Target, the response regulator receiver protein from Oleidesulfovibrio: MKNAVVAVYDSDRQFADNLTGRLAELGIACTVCRSLDEARMMLFAPETDVLVFGTEEVGSEVMRFLTQVGRPDACAQVILMVRKNQVRLSIEGMKNGAFDDIYIPFALDALLVRLSLAVGQAKLARRRRQCTGVQQSGKGSPQGRG

Starting binder: SMTEEELYREFAEKALEVFNDEGLSDEEAYRRLLEVAKEYPEFGKNLARRTLVYMKQLGLPEELIEEYEAFLQ

In silico complex, binder last:
Amino acid sequence: MKNAVVAVYDSDRQFADNLTGRLAELGIACTVCRSLDEARMMLFAPETDVLVFGTEEVGSEVMRFLTQVGRPDACAQVILMVRKNQVRLSIEGMKNGAFDDIYIPFALDALLVRLSLAVGQAKLARRRRQCTGVQQSGKGSPQGRG
Amino acid sequence: SMTEEELYREFAEKALEVFNDEGLSDEEAYRRLLEVAKEYPEFGKNLARRTLVYMKQLGLPEELIEEYEAFLQ
């Protein structure tokens, strides 16, 4: 978890603020996303390790967002926070390549374990990409693989 | 008997040992991750599925990729 870059989005702003406050008390600083557009930006930002994602309603915009979570160029590992009646969010998100899900209500420790695993996966994958960045461009390797 | 979350925590500890072992080559790390995933198949399939996406793009050995694919069947 050292130097982890964690983003949190939930359409319920109070829930997101409460969760990030509890994580901050444990030494985990999070960036809070206030829109799906911000969540998408963090999903593809090269430095993001994990996006923790939840939503009150699973509409077409959310379903479209989920199609992107498993893309190879998506940098963040996604953990879905799933409400009681949102089994479809879990099923479709996991099919599209979300790293994991967790059902609300959850113990904070259960989220922490998932965060640790997701950060580990993100850092291993990013380190491998950095080591093989030559394959992306051939000879003119770009700087800034981080 | 262990609860689901206790089993997940045990799985996570073993997977994190691999992620945090800076002495492993990427191939060694992915081989050990598969062994951990097989020990905890309920949780390990999610990890393996996400890992497989990266393996195909990073040119890891085809037999290791096939082992991941077989585990995910």

All structures and effects described here are computed, and none is measured by experiment.

## Round 1

D26E/Y30F/L47I is evaluated for its effect on binding to the target, and the predicted call is unfavorable. On binder helix 2, E26 still touches target R128 but loses the salt bridge D26 makes, perhaps because the longer side chain misplaces the charge. F30 and I47 keep their contacts with target L124 and F99, respectively. The starting design remains the running best.

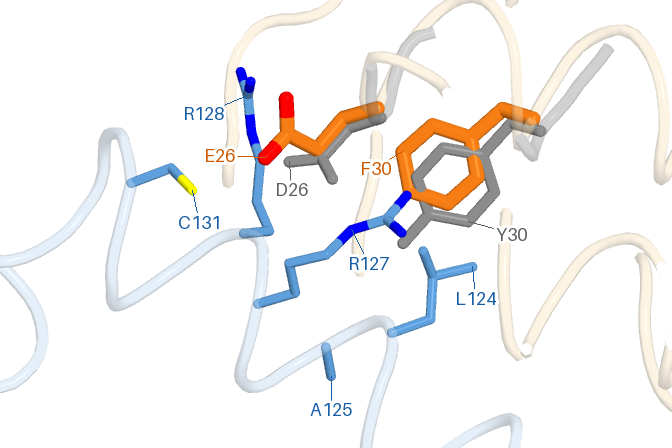
D26E and Y30F near target L124 and R128, with old side chains gray, new ones orange and target residues blue. These views use one predicted model apiece and draw its polar contacts as dashes; the text goes by what most predictions agree on, which may be fewer bonds.

## Round 2

When you put A15W/L58Y into the binder, predicted affinity falls sharply. On helix 1, W15 leans on target L117, which alanine only grazes. On helix 3, Y58 hydrogen-bonds to the backbone of target L124 and A125 but leaves R129. The binder shifts and its F19 loses target Q121, suggesting that the added bulk fits only at the expense of existing contacts.

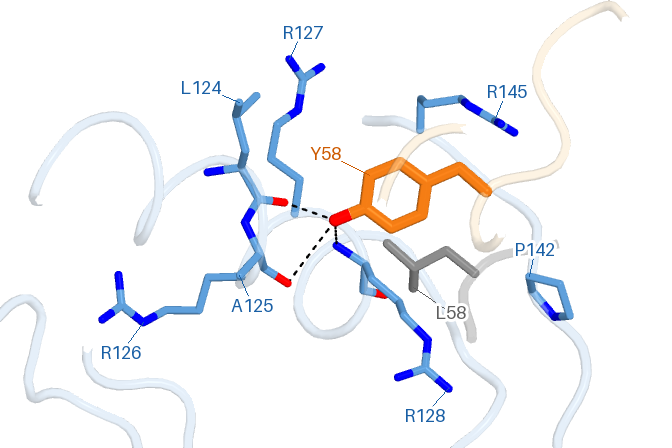
L58Y beside target L124, A125 and R128.

## Round 3

Relative to the running best, R9K/A12S/Y30R makes a poorer predicted binder. K9 lets go of target V113, S12 only brushes L117, and R30 hardly reaches L124. Binder Y8 and F11 also lose target L117. These hydrophobic target residues probably need close nonpolar cover, which the new side chains fail to supply.

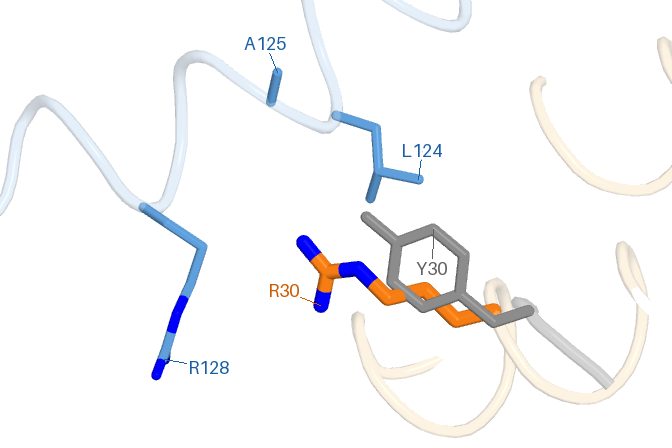
Y30R beside target L124, A125 and R128.

## Round 4

My read on F19S/N46D is a probable loss in predicted affinity. The F19 ring on helix 1 spans target G120, Q121 and L124. Serine adds a hydrogen bond to the G120 backbone but gives up Q121, while D46 on helix 3 leaves target M94. The binder moves, and the new polar contacts apparently do not repay the lost packing.

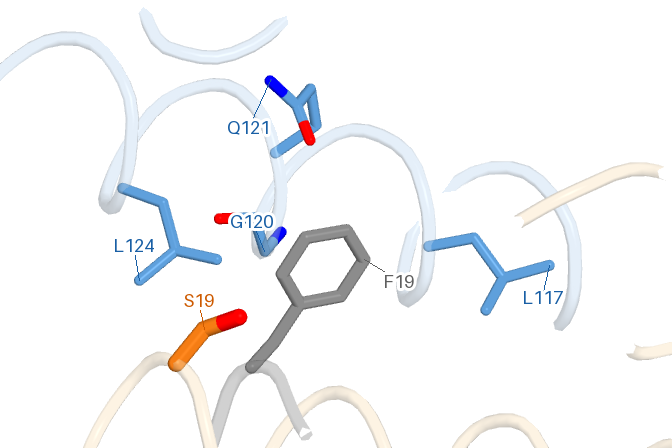
F19S against target G120, Q121 and L124.

## Round 5

With F19N/L33V/Y54F applied, modelled binding is greatly reduced. N19 retains only target G120. F54, on helix 3, lacks the hydroxyl that bonds to target Q77 and also loses R129. V33 on helix 2 gains contact with target L124, but this seems little compensation for weakening both aromatic sites.

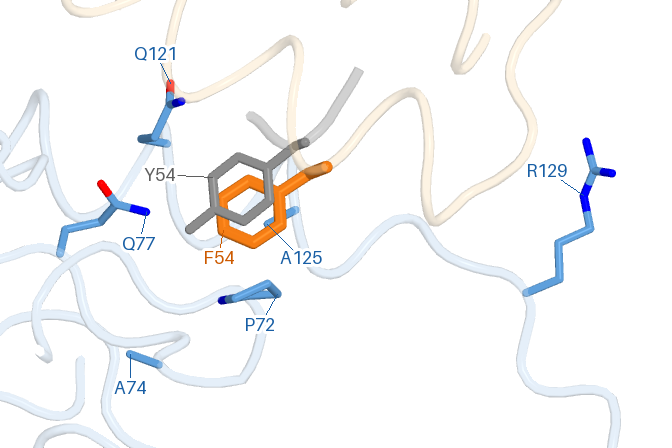
Y54F near target Q77, A125 and R129.

## Round 6

The A12Y/A29W substitutions greatly reduce predicted affinity, and no reliable binding arrangement emerges. In the running best, A12 on helix 1 rests against target L117, and A29 on helix 2 against L124. Alanine lets helices approach closely, so large rings at these sites may hold the proteins apart.

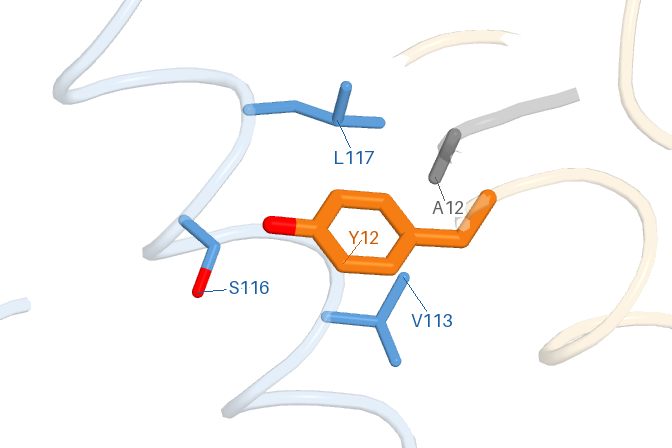
A12Y beside target V113, S116 and L117.

## Round 7

On evaluation, the predicted call for A12V/L16W/R50T is strongly unfavorable. V12 keeps target L117, while W16 trades that residue for V119, G120 and hydrogen bonds to S116. From helix 3, R50 reaches across to hydrogen-bond with target Q77 and the G70 backbone. The much shorter threonine meets target F99 and Q121 instead, and losing that reach is one plausible cost.

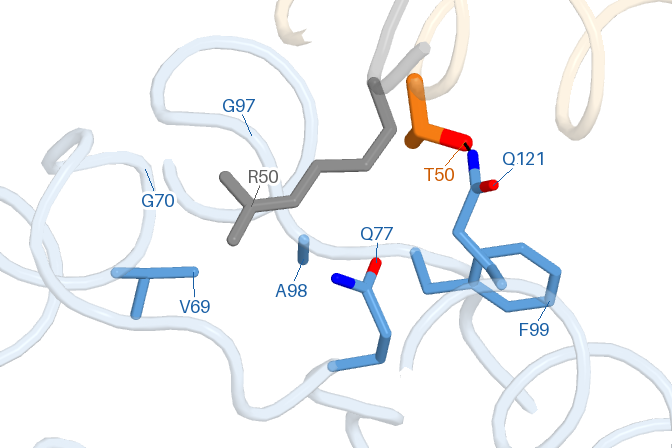
R50T among target G70, Q77, F99 and Q121.

## Round 8

Put F19L/R49I/Y54F into the binder, and predicted affinity falls. L19 touches target L117 and G120 but no longer Q121 or L124. F54 lies against target Q77 without the hydrogen bond, and I49 loses arginine's faint contact with target M94. Hydrophobicity alone does not seem enough, although the effects at 19 and 54 cannot be separated.

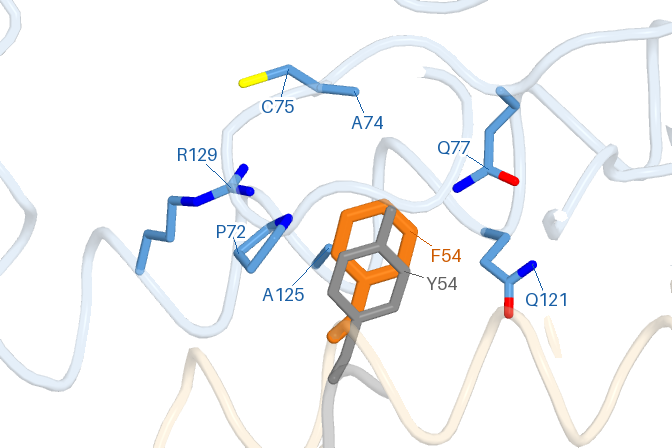
Y54F near target Q77, Q121 and A125.

## Round 9

Relative to the running best, E5Y/A12V/T51H gives a far poorer predicted binder, with no trustworthy placement on the target. The edits remove the acid on helix 1 that pairs with target R114, add bulk against L117, and replace the helix 3 threonine that bonds to Q121. Lost charge pairing or crowding could each contribute.

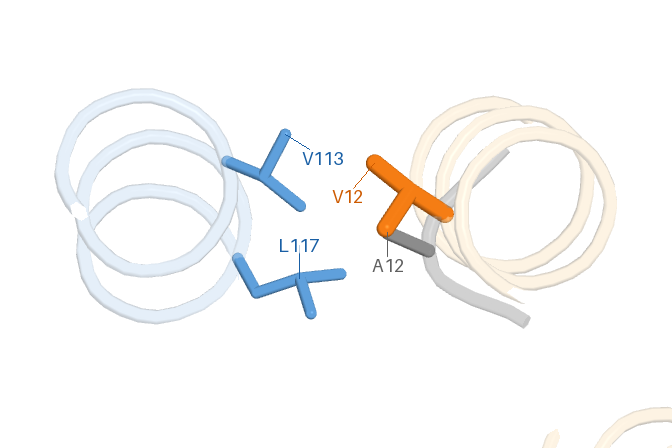
A12V beside target V113 and L117.

## Round 10

E5Y/L33V/Q57L reads as a probable large loss in predicted affinity. Y5 gives up the salt bridge to target R114 for a glancing contact with D109. V33 makes no lasting contact, and L57 on helix 3 meets target P72 as glutamine does. The missing salt bridge is a suspect, though a smaller residue at 33 might also loosen the binder's fold.

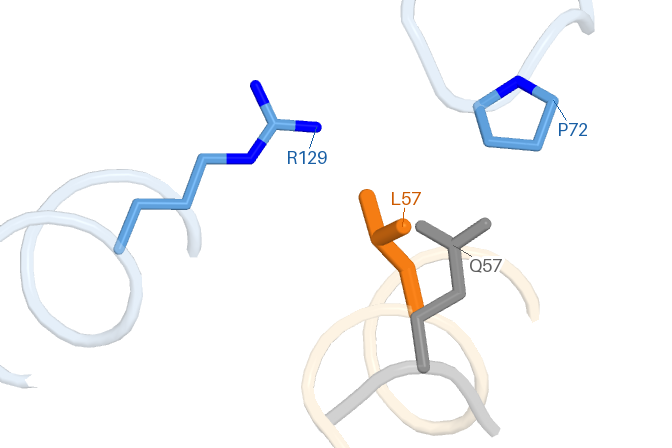
Q57L near target P72 and R129.

## Round 11

With R9F/L58F applied, predicted binding is enhanced, and this design becomes the running best. F9 keeps the helix 1 contact with target V113, where a nonpolar ring is a natural match. F58 retains target R128 and R129, reaches T132, and hydrogen-bonds to R128 through its own backbone. Binder L24 and D26 also gain polar contacts with target R127, but both appear in losing round 10, so they cannot explain the gain alone.

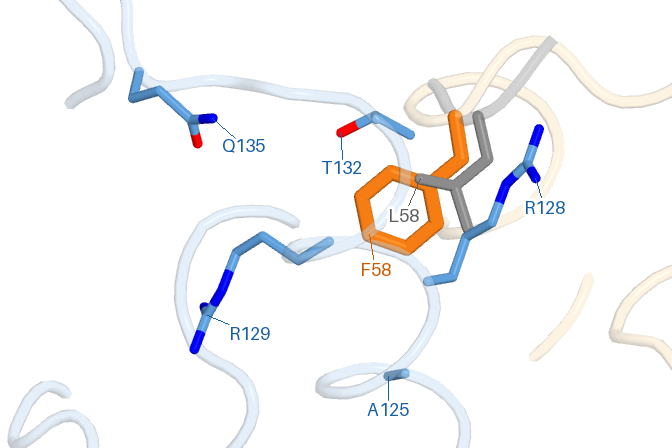
L58F beside target R128, R129 and T132.

## Round 12

The L24P/R50I/F58L substitutions sharply reduce predicted affinity, leaving no dependable model of the complex. Proline removes the backbone NH from a binder loop residue that hydrogen-bonds to target R127. Isoleucine cannot reproduce the bonds from R50 to target Q77 and the G70 and G97 backbone. Leucine at 58 is tolerated in the starting design, so the other edits are likelier causes.

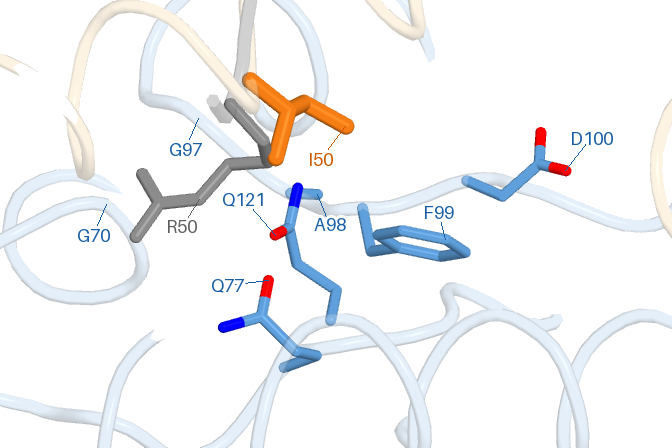
R50I, laid onto the earlier design's pose, near target G70, Q77, G97 and F99.

## Round 13

For Y8D/A12M/Y54R, the predicted call on binding is strongly unfavorable, and the binder finds no convincing position. On helix 1, Y8 normally covers target V113, R114 and L117 and bonds to D100, which aspartate would tend to repel. M12 may crowd target L117. R54 replaces a tyrosine that bonds to target Q77 and the A74 backbone while lying against Q121 and A125.

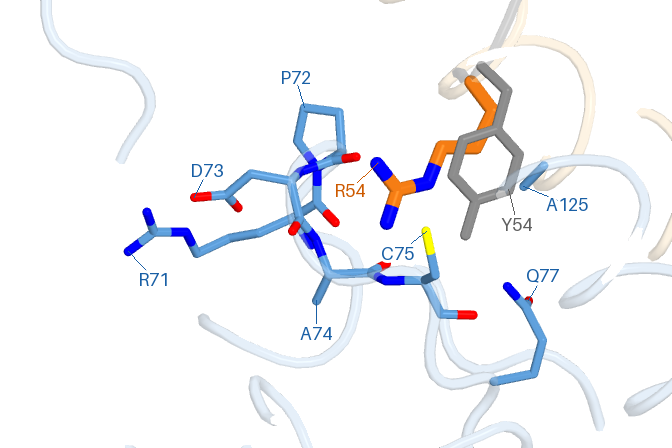
Y54R, laid onto the earlier design's pose, near target A74, Q77 and A125.

## Round 14

When S1G/Q57K/F58K goes into the binder, predicted affinity rises, making this the running best, with F9 carried forward. K57 keeps its contact with target P72 and adds a hydrogen bond to that residue's backbone. K58 exchanges the ring's packing for bonds to the backbone of target L124 and R127. Lysine's flexible reach and positive tip plausibly suit exposed carbonyls here, though neither edit is tested alone. Position 1 makes no sustained contact before or after.

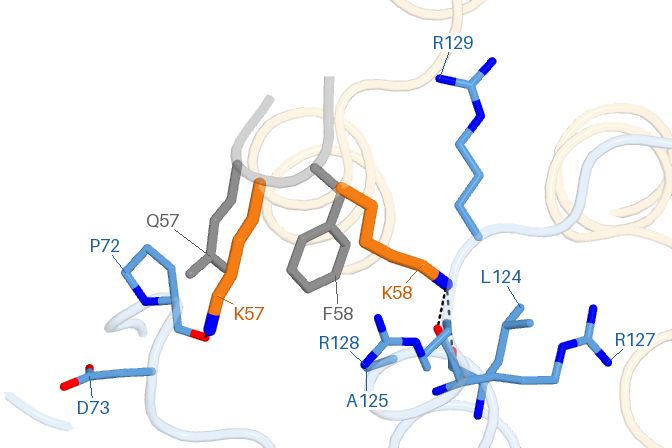
F58K and Q57K near target P72, L124 and R127.

## Round 15

Against the running best, D26Q/Y30V/R50S yields a poorer predicted binder. Q26 bonds to the backbone of target L124 and R127 but cannot keep the R127 salt bridge. V30 only skims target L124. S50 retains target F99 yet loses the bonds to the G70 and G97 backbone, again suggesting that this position needs arginine's length and donor groups.

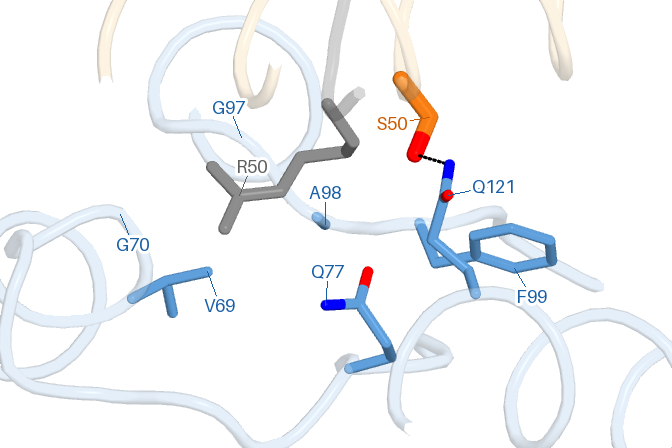
R50S near target G70, G97 and F99.

## Round 16

I read F9R/L16R/V53F as a probable large drop in predicted affinity. R9 forms a salt bridge with target D109 but leaves V113. R16 bonds to target S116 but leaves L117, as does binder Y8. On helix 3, F53 loses valine's contact with target P72 and just grazes G70. The new polar bonds appear to be a poor exchange for hydrophobic cover.

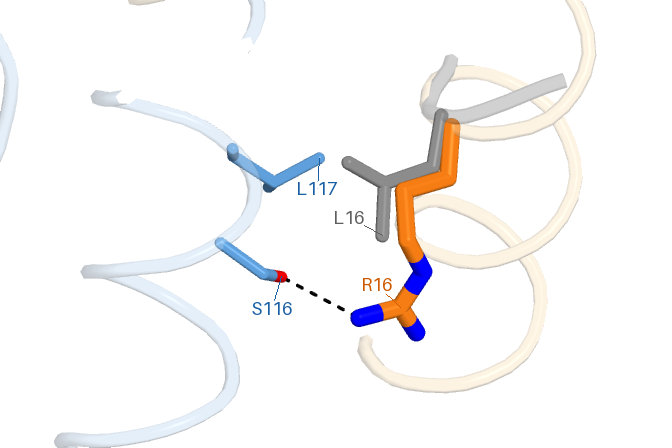
L16R beside target S116 and L117.

## Round 17

With L47F/Y54N/K58A applied, binding is expected to be reduced. F47 still meets target F99. N54 preserves the bond to target Q77 but loses C75, A125 and the A74 backbone, so tyrosine probably offers more than that bond. A58 cannot make lysine's bonds to the target backbone. The running best is unchanged.

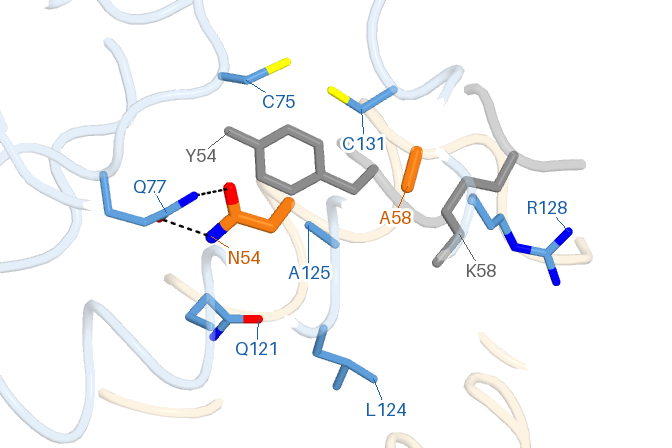
Y54N and K58A near target Q77, Q121, L124 and A125.

## What the target wants

The best design overall comes from round 14. It carries S1G/R9F/Q57K/L58K relative to the start and is predicted to bind far better, with a confidently modelled interface.

Final binder: GMTEEELYFEFAEKALEVFNDEGLSDEEAYRRLLEVAKEYPEFGKNLARRTLVYMKKKGLPEELIEEYEAFLQ

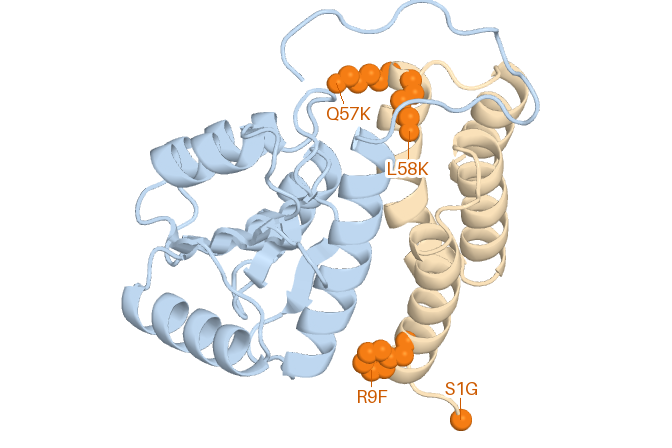
The final complex, with the target pale blue, the binder pale orange and side chains that differ from the start as orange spheres.

Because every round combines edits, preferences at single positions are inferences. The predictions favor close hydrophobic cover of target V113, L117, G120 and L124. The binder supplies it with aromatics at 8, 9, 19 and 30, leucine at 16, and small alanines at 12 and 29. Y8 also bonds to target D100.

On binder helix 3, they favor long or hydrogen-bonding side chains: R50 for the target backbone at G70 and G97, T51 for Q121, and Y54 for both Q77 and the surrounding surface. Lysines at 57 and 58 reach the target backbone at P72, L124 and R127. Nonpolar L47 and V53 cover target F99 and P72, and binder D26 provides an acid for target R127.

The predictions argue against enlarging binder positions 12 and 29, shortening R50, replacing F19 or Y54, removing the acid at 5, or gaining polar bonds by uncovering target V113 and L117.